# What does this metallo-beta-lactamase family protein ask of a small binder?

The target is a metallo-beta-lactamase family protein from Flavobacteriaceae, possibly one domain of it.

Target sequence: MTKYIPILIFCLSFQLFSQSQNELKATIIGSGSPKYNTERAGPSVLMSYKNTNILVDMGNGTQGNLDKLQVKSKDLDALLFTHHHLDHNEEFTPIFIKTLLAASQFKVVGPRPTTDLVNSVLSNYEEDIAYRLSKNNVLLVMLPIILL

Starting binder, 82 residues: MEFTLNVEGKTPKEIIQELLEHVEGFENSEDAKKLLKKALEKGTFDPDDLLKVVRKSRDSGSEDAAMAAYLAILAYIVLANQ

Co-folded model of the target and the binder:
Amino acid sequence: MTKYIPILIFCLSFQLFSQSQNELKATIIGSGSPKYNTERAGPSVLMSYKNTNILVDMGNGTQGNLDKLQVKSKDLDALLFTHHHLDHNEEFTPIFIKTLLAASQFKVVGPRPTTDLVNSVLSNYEEDIAYRLSKNNVLLVMLPIILL
Amino acid sequence: MEFTLNVEGKTPKEIIQELLEHVEGFENSEDAKKLLKKALEKGTFDPDDLLKVVRKSRDSGSEDAAMAAYLAILAYIVLANQ
């Protein structure tokens, strides 16, 4: 990338990357377990590799559990779907919009219906997204959504 | 529940080998084991196969099978970020 980085800055950056790059992690934040039928916590897993945070499925209760873990929308690098049953994607819309407004770049990954879901949310919330972008002076970045 | 693995100084292949070693101790984990072995042999696996395994494993009701499938997702993430 660049050969011209001051040694002090490089050493500091290496230390920070080394601490944040030491783990591969999966935290189950919603299992869909029958034991919790009255709470109906839907499937969701927070996964981390080095500096990358990926949210896998967004079932009921995902937002509240992310808040309890103090995970911010700006910290999500990808939203990943395993499939598109309601109990796996029902909190996608609010999480996606919050991440879109807060993150500099992120990916949405999943099977083919994922593109239709993303486009549907963007269409249905077009005015709200536009309002929030103008009110917060958020630089309109081309949606850095990579659909797979 | 939480899974954590130290990856300092490890190659993607070494990480996936360790994931496979964890999965080999799990019951009902054959499909996830096959994916991880394919990742070691070929350096990749079909994301459609991954998603089928994850769905089947979670629908099984087995906690071991579900965790094994999550470790296969972690392997996919490791390969995608190399």
């Amino acid at each position: 990338m660049t050969k011209y980085i001051p040694i002090l800055i490089f050493c500091l950056s290496f230390q920070l990357f080394s601490q944040s790059q030491n783990e591969l992690k999966a935290t189950i934040i919603g299992s869909g377990s029958p034991k919790y039928n009255t709470e109906r916590a839907g499937p969701s897993v927070l996964m981390s590799y080095k500096n990358t945070n990926i949210l896998v499925d967004m079932g009921n209760g995902t937002q509240g559990n992310l808040d309890k873990l103090q995970v911010k929308s700006k910290d999500l690098d990808a939203l990943l779907f395993t499939h598109h049953h309601l109990d796996h994607n029902e909190e996608f819309t609010p999480i996606f919009i919050k991440t879109l407004l807060a993150a500099s770049q992120f990916k949405v990954v999943g099977p083919r219906p994922t593109t239709d879901l993303v486009n549907s949310v963007l269409s249905n919330y077009e005015e709200d997204i536009a309002y929030r972008l103008s009110k917060n002076n958020v630089l309109l970045v081309m949606l850095p959504i990579i659909l797979l | 529940m939480e899974f954590t693995l130290n990856v300092e100084g490890k190659t993607p292949k070494e990480i996936i080998q360790e994931l496979l070693e964890h999965v080999e101790g799990f019951e009902n984990s054959e499909d996830a084991k096959k994916l991880l072995k394919k990742a070691l042999e070929k350096g990749t696996f079909d994301p459609d196969d991954l998603l089928k395994v994850v769905r089947k494993s979670r629908d099984s009701g087995s906690e071991d099978a579900a965790m094994a499938a999550y470790l296969a997702i972690l392997a996919y993430i490791v390969l995608a970020n190399q």

Every structure and every verdict below is computed, not measured, so read each one as a prediction.

## 1. Glu2Thr + Leu5Ile + Asn81Gln

Start at the binder's first strand. Glu2, in the loop just before it, forms a salt bridge with the target's Lys25. Leu5 packs on the target's Leu24 and pairs with it backbone to backbone. Asn81, far away on helix 4, rests on the target's Tyr49. Should we expect the mutant with all three swaps to keep, gain or lose binding?

Lose it, by a wide predicted margin, so the baseline stays. The model finds no placement for this mutant that we can trust, so its new contacts can't be read. Threonine has no charge to offer Lys25, which may be part of the trouble, but the three swaps can't be separated.

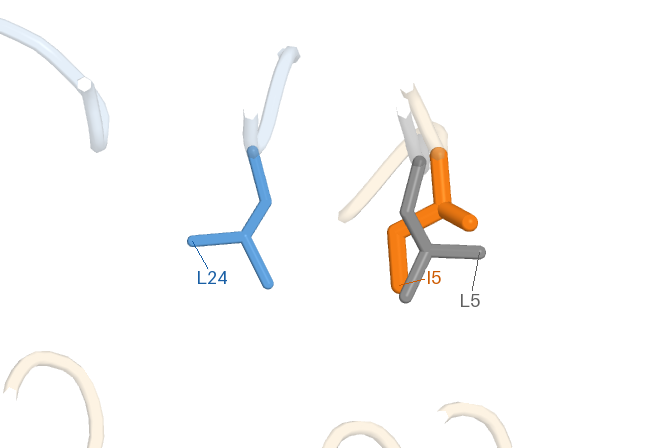
Leu5Ile in close-up, with the old side chain in gray, the new one in orange and the target's Leu24 in blue. In every panel, a dashed line is a polar contact in that particular model; the text follows the consensus of the predictions, so the two can differ.

## 2. Met1Gln + Phe3Trp + Asn6Ser

Now the same strand again, from the starting design. Met1 packs on the target's Ile28 and pairs with its backbone. Phe3 pairs with the backbone of Ala26, and Asn6 only grazes Asn22. Do these swaps weaken the predicted interaction?

Yes, they weaken it, and the baseline is unchanged. Both backbone pairings survive, and Ser6 grazes Asn22 just as Asn6 did. What goes is the packing on Ile28, plausibly because glutamine is polar where methionine was greasy. Elsewhere, Thr4 loses Glu23 and Ile15 loses Tyr49, so the cost can't be pinned on one swap.

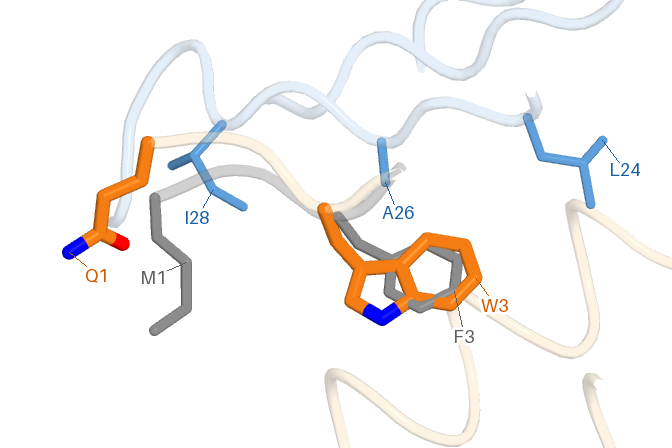
Met1Gln and Phe3Trp in close-up, with the target's Leu24, Ala26 and Ile28.

## 3. Glu2Leu + Thr4Ile + Ile77Arg

Glu2 is still the salt-bridge partner of Lys25, and Thr4 packs on the target's Glu23. Ile77, on helix 4, sits against Met47, Tyr49 and Ile54 of the target. Swap all three: does that help, hurt or make no difference?

It hurts, and badly, according to the prediction. The baseline stands. Again the model settles on no reliable pose. A likely contributor is Arg77, which would bring a positive charge to a largely greasy patch, while Leu2 gives up the charge that faced Lys25.

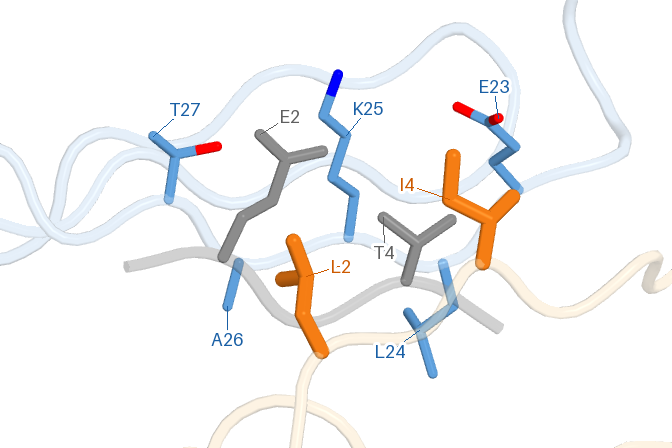
Thr4Ile and Glu2Leu, with the mutant laid onto the earlier design's pose, near the target's Glu23, Leu24, Lys25, Ala26 and Thr27.

## 4. Val7Asp + Ile15Tyr + Leu74Ile

Three greasy residues are in play. Val7 pairs with the backbone of the target's Asn22 and packs on Asn22, Glu23, Leu24 and Tyr49. Ile15, on helix 1, also meets Tyr49. Leu74, on helix 4, covers Leu24, Lys25, Ala26 and Met47. How is binding affected when all three change?

Negatively, and the predicted drop is large, so nothing is carried forward. With no dependable pose, we can only infer. Asp7 would put a negative charge close to the target's Glu23, which is a poor match, though the other two swaps may matter as much.

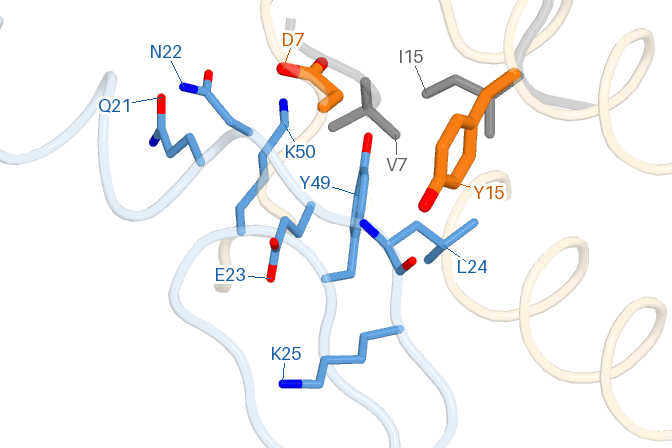
Val7Asp and Ile15Tyr, with the mutant laid onto the earlier design's pose, near the target's Gln21, Asn22, Glu23, Leu24, Lys25, Tyr49 and Lys50.

## 5. Glu2Val + Leu5Val + Leu19Ser

Look at the target's Leu24. Leu5 reaches it from the strand and Leu19 from helix 1, while Glu2 holds Lys25 nearby. Compare the triple mutant with the baseline: which is predicted to bind more tightly?

The baseline, by far, and it remains our reference. The mutant's pose is too uncertain to read. All the same, valine is smaller than leucine and serine is both smaller and polar, so Leu24 probably loses greasy cover from two sides.

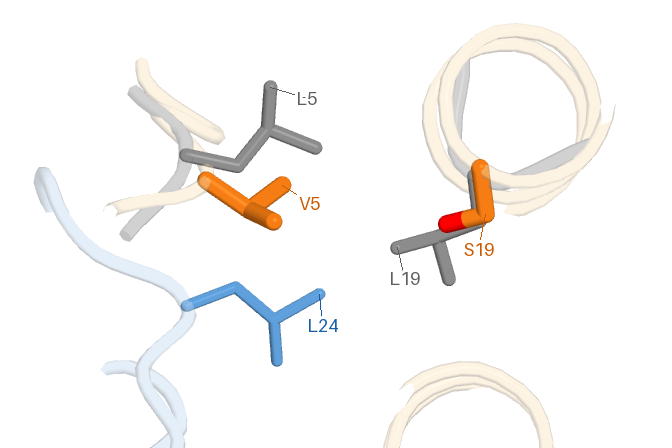
Leu5Val and Leu19Ser, with the mutant laid onto the earlier design's pose, near the target's Leu24.

## 6. Phe3Trp + Ile77Tyr + Asn81Val

Phe3 contributes its backbone pairing with Ala26. Ile77 packs on Met47, Tyr49 and Ile54, and Asn81 on Tyr49. Briefly, then: what do these swaps do to binding?

They impair it severely, the model predicts, and the baseline holds. No pose emerges with confidence. Tyrosine is much larger than isoleucine and carries a polar group, so it may fit poorly at position 77, but the other two swaps could share the blame.

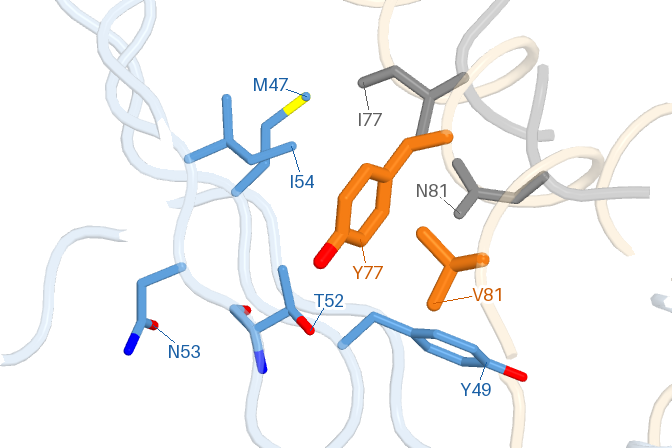
Ile77Tyr and Asn81Val in close-up, with the target's Met47, Tyr49, Thr52, Asn53 and Ile54.

## 7. Glu2Asp + Leu5Met

Here position 2 keeps its negative charge on a shorter side chain, and position 5 stays greasy. Glu2 has the salt bridge with Lys25, and Leu5 has both packing and backbone pairing with Leu24. Is this mutant expected to keep, gain or lose binding?

Gain it. Both swaps are carried forward, and this becomes the baseline. Asp2 gives up the Lys25 salt bridge, packs on Thr27 and hydrogen-bonds through its side chain to the backbone of Ile28. Met5 keeps the pairing with Leu24. Yet Met1 loses its pairing with Ile28, and other contacts thin out too, so the contacts alone don't explain the gain.

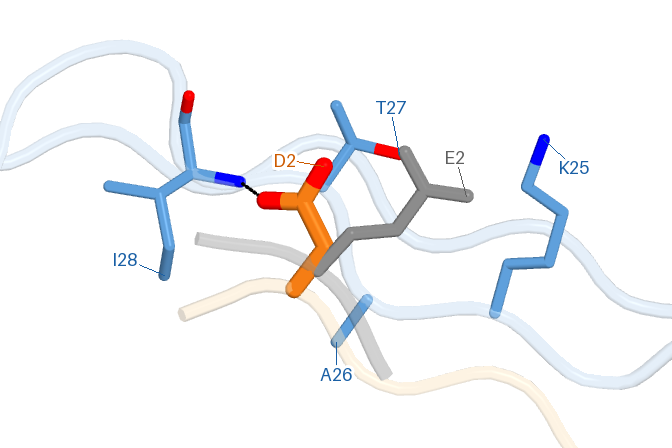
Glu2Asp in close-up, with the target's Lys25, Ala26, Thr27 and Ile28.

## 8. Val7Thr + Leu74Met + Ile77Leu

On the new baseline, Val7 pairs with Asn22 and packs on Asn22 and Glu23. Leu74 covers Leu24, Lys25 and Met47, and Ile77 covers Met47, Tyr49 and Ile54. Do these fairly gentle swaps weaken the interaction?

Yes, and the predicted loss is large, so the baseline stays. This is puzzling, because Thr7 adds a side-chain hydrogen bond to the backbone of Asn22, and Leu77 spreads onto Ser48 and Thr52. Against that, Asp2 loses Thr27, and Leu51 loses Thr82 and Pro111. The contacts don't account for so large a fall.

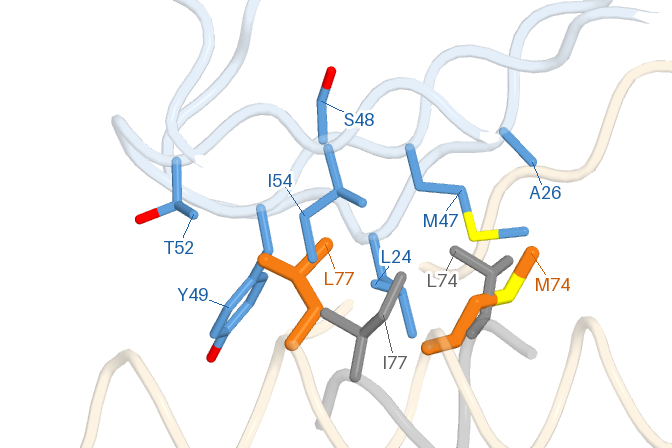
Ile77Leu and Leu74Met in close-up, with the target's Leu24, Ala26, Met47, Ser48, Tyr49, Thr52 and Ile54.

## 9. Phe3Ser + Leu74Phe + Tyr76Met

Phe3 pairs with Ala26, Leu74 packs on Leu24, Lys25 and Met47, and Tyr76 packs on the target's Leu148. Does swapping all three help, hurt or leave things alone?

It hurts, a great deal by prediction, and the baseline is kept. Ser3 retains the pairing and Phe74 the same three neighbors, but Met76 loses Leu148 and the whole binder shifts. Asp2 returns to its salt bridge with Lys25, and Ile15 leaves Tyr49. Phenylalanine's extra bulk may help push the binder out of place, though no single swap is isolated.

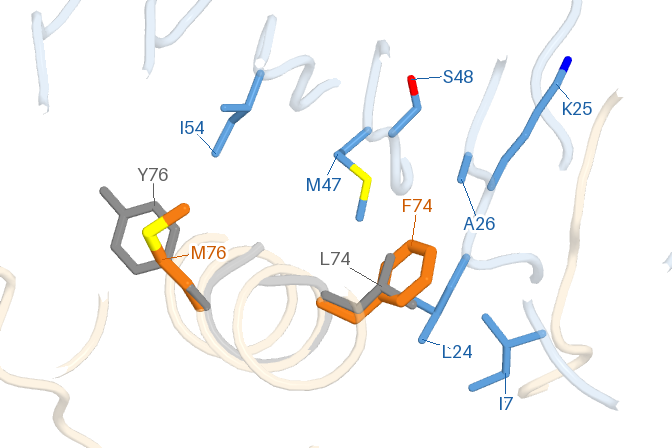
Leu74Phe and Tyr76Met, with the old binder laid onto the new pose, near the target's Ile7, Leu24, Lys25, Ala26, Met47, Ser48 and Ile54.

## 10. Pro47Val + Leu74Met + Ile77Leu

Two swaps return from the mutant before last, now with a different partner. Pro47, on helix 3, packs on Leu148, while Leu74 and Ile77 have the contacts we have just seen. How is binding affected this time?

It isn't, really: the model sees no meaningful change, and the baseline stays. Val47 still packs on Leu148, Met74 trades Lys25 for Ala26, and Leu77 again reaches Ser48 and Thr52. Since every new side chain is still greasy, rough equivalence is reasonable. It also suggests that Leu74Met and Ile77Leu are tolerable together in the right company.

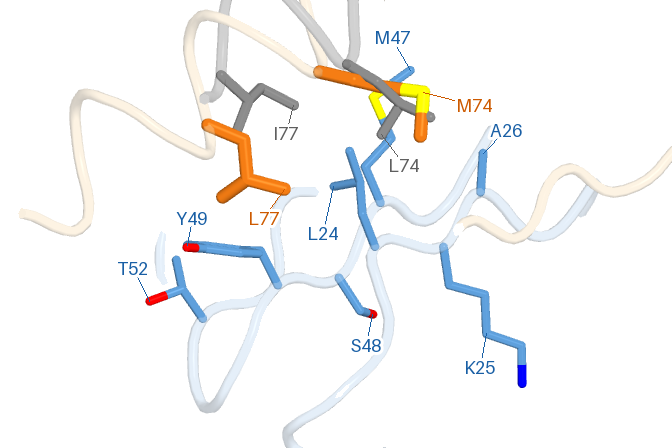
Ile77Leu and Leu74Met in close-up, with the target's Leu24, Lys25, Ala26, Met47, Ser48, Tyr49 and Thr52.

## 11. Val7Thr + Arg55Asp + Arg58Phe

Val7 pairs with Asn22 and packs on Asn22 and Glu23. On helix 3, Arg55 hardly meets His85 and Arg58 packs on Pro43. Compare this mutant with the baseline: which should bind more tightly?

The mutant, by prediction, so all three swaps are carried forward. Thr7 bonds through its side chain to the backbone of Asn22 and packs on Leu24 and Tyr49. Phe58 now covers Thr82 and His83, and Asp55 only skims that pair. An aromatic ring may suit the histidine-bearing loop better than arginine did, but the credit is shared.

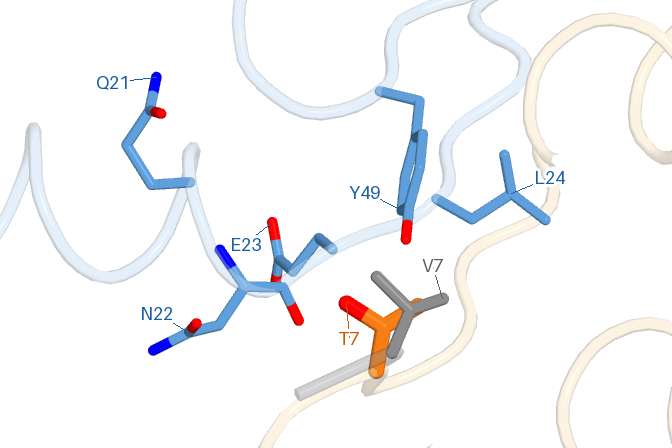
Val7Thr in close-up, with the target's Gln21, Asn22, Glu23, Leu24 and Tyr49.

## 12. Glu8Ser + Asp59Asn

Glu8 packs on Asn22, and Asp59 only skims His83 and His85. Briefly: what happens to binding when both lose their charge?

No real effect is predicted, and neither swap is kept. Ser8 still packs on Asn22, and Asn59 gains a hydrogen bond to His85. Perhaps that bond adds little at a spot that was barely in contact, or perhaps the two swaps offset each other.

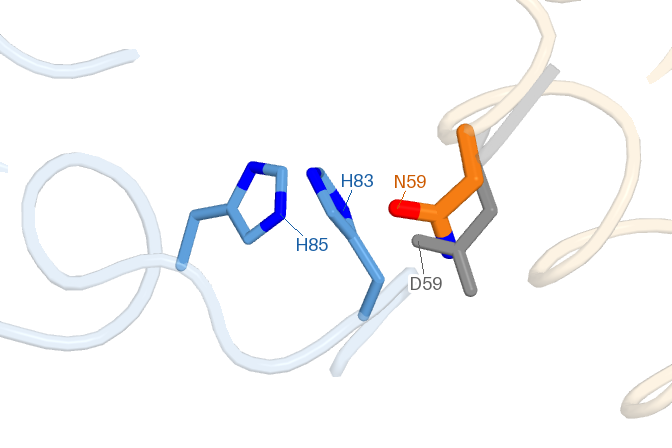
Asp59Asn in close-up, with the target's His83 and His85.

## 13. Ile15Thr + Val54Tyr + Leu74Met

Ile15 packs on Tyr49, Val54 on Thr82, and Leu74 on Leu24, Ala26 and Met47. Would you expect this mutant to keep, gain or lose binding?

Lose it, heavily, in the model's view, so the baseline stays. Tyr54 does gain Val56 and Leu80, but Thr15 has no steady contact left, and Met74 swaps Met47 for Lys25. Phe58 also loses His83. The smaller, more polar threonine probably leaves Tyr49 less well covered, though it is only one of three changes.

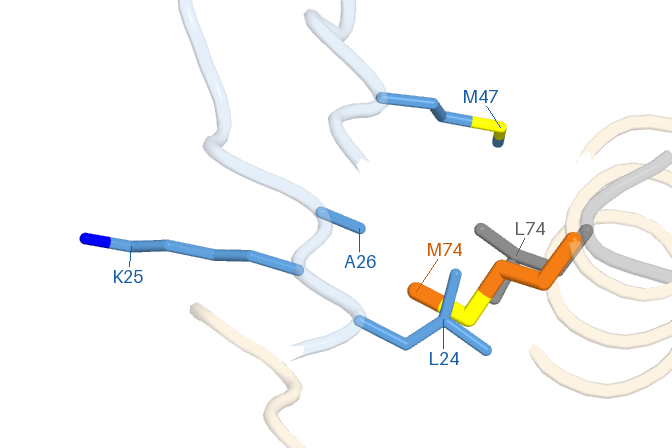
Leu74Met in close-up, with the target's Leu24, Lys25, Ala26 and Met47.

## 14. Pro47Val + Asp55Glu + Leu74Met

Pro47 packs on Leu148, Asp55 skims Thr82 and His83, and Leu74 packs on Leu24, Ala26 and Met47. Do these swaps weaken the interaction?

No, it is predicted to tighten, and all three become part of the baseline. Glu55, longer than aspartate, now packs on Pro111. Met74 holds the same three neighbors as leucine did, and Thr7 adds a side-chain bond to the backbone of Glu23. Val47 gives up Leu148, apparently at no net cost. Glu55's extra reach may help, but nothing here isolates it.

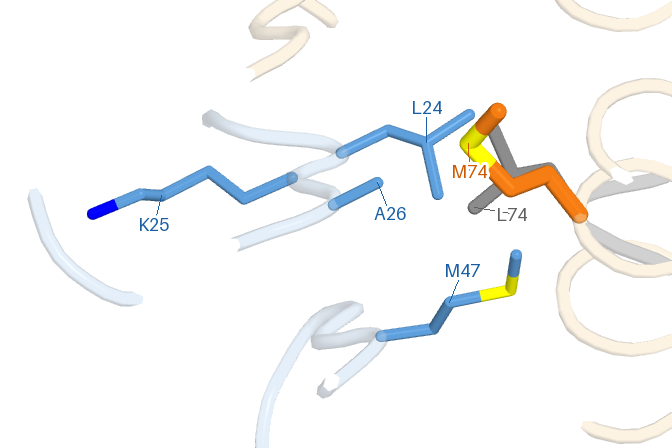
Leu74Met in close-up, with the target's Leu24, Lys25, Ala26 and Met47.

## 15. Phe3Leu + Phe58Ala

Phe3 pairs with Ala26 through its backbone, and Phe58 packs on Thr82, His83 and His88. Does removing both rings help, hurt or do nothing?

It hurts, the prediction says, and the baseline is unchanged. Leu3 keeps its pairing, whereas Ala58 is left with His83 alone. The likelier reason is the lost ring at 58, since alanine is too small to cover the same surface.

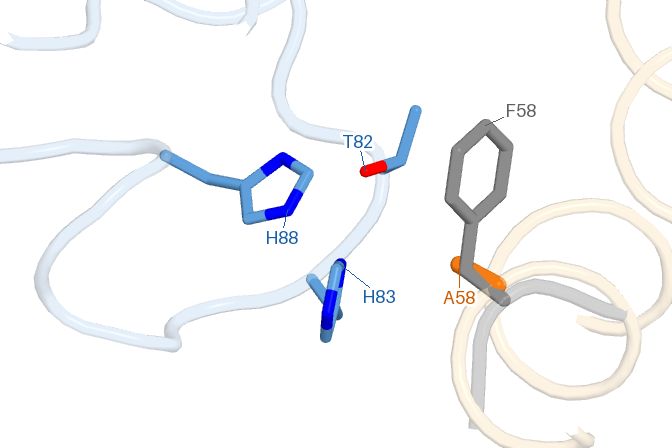
Phe58Ala in close-up, with the target's Thr82, His83 and His88.

## 16. Phe3Trp + Thr7Gln + Phe58Tyr

Phe3 and Phe58 are as before. Thr7 pairs with Asn22, bonds through its side chain to the backbones of Asn22 and Glu23, and packs on Glu23, Leu24 and Tyr49. How is binding affected by this trio?

Negatively, with a large predicted loss, so the baseline stands. Trp3 gains Leu24, but Gln7 keeps only the backbone pairing and packing on Leu24 and Tyr49. Tyr58 loses His88, and the binder shifts. Glutamine's greater length may cost the side-chain bonds that threonine made.

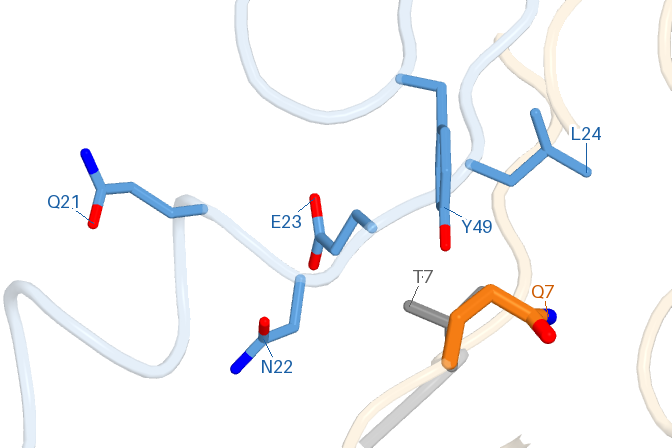
Thr7Gln in close-up, with the target's Gln21, Asn22, Glu23, Leu24 and Tyr49.

## What does this target want?

The best design overall is the mutant from section 14, predicted to be far better than the start. It carries Glu2Asp + Leu5Met + Val7Thr + Pro47Val + Arg55Glu + Arg58Phe + Leu74Met.

Final binder: MDFTMNTEGKTPKEIIQELLEHVEGFENSEDAKKLLKKALEKGTFDVDDLLKVVEKSFDSGSEDAAMAAYLAIMAYIVLANQ

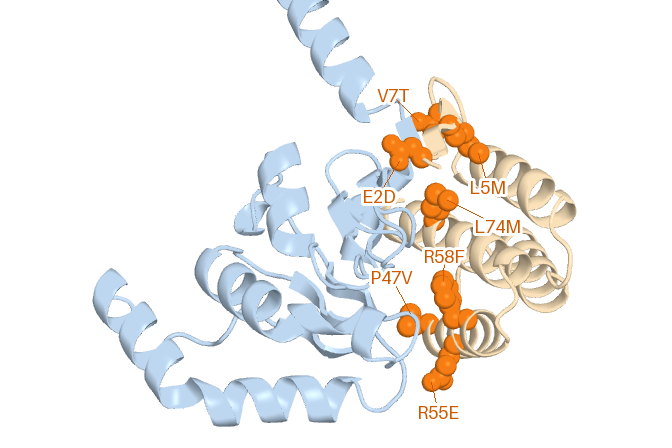
The whole final complex, with the target in pale blue, the binder in pale orange and the side chains that differ from the start as orange spheres.

So what do the predictions favor? First, a binder strand that pairs with target residues 22 to 26 through positions 3, 5 and 7. Pairing alone is not enough, since several losing mutants keep it. Position 2 favors an acid: aspartate is in a winning mutant, while threonine, leucine and valine appear only in losing ones. Position 5 favors methionine over isoleucine or valine. Position 7 seems to suit threonine, though it also appears in one poor combination; aspartate and glutamine fare badly.

Second, greasy cover from the helices over Leu24, Met47, Tyr49 and Ile54. Keep Ile15 and Leu19, and keep isoleucine at 77, where leucine gives mixed results and arginine or tyrosine accompanies large losses. Position 74 accepts leucine or methionine, but methionine's record depends on its company. Asn81 is best left alone.

Third, a phenylalanine at 58 against Thr82, His83 and His88; alanine and tyrosine both sit in weaker mutants. Glutamate at 55 may help beside it.

Avoid putting charge into the greasy patch or trimming the side chains that cover it. Most swaps came in groups, so treat each preference as a lead to test alone.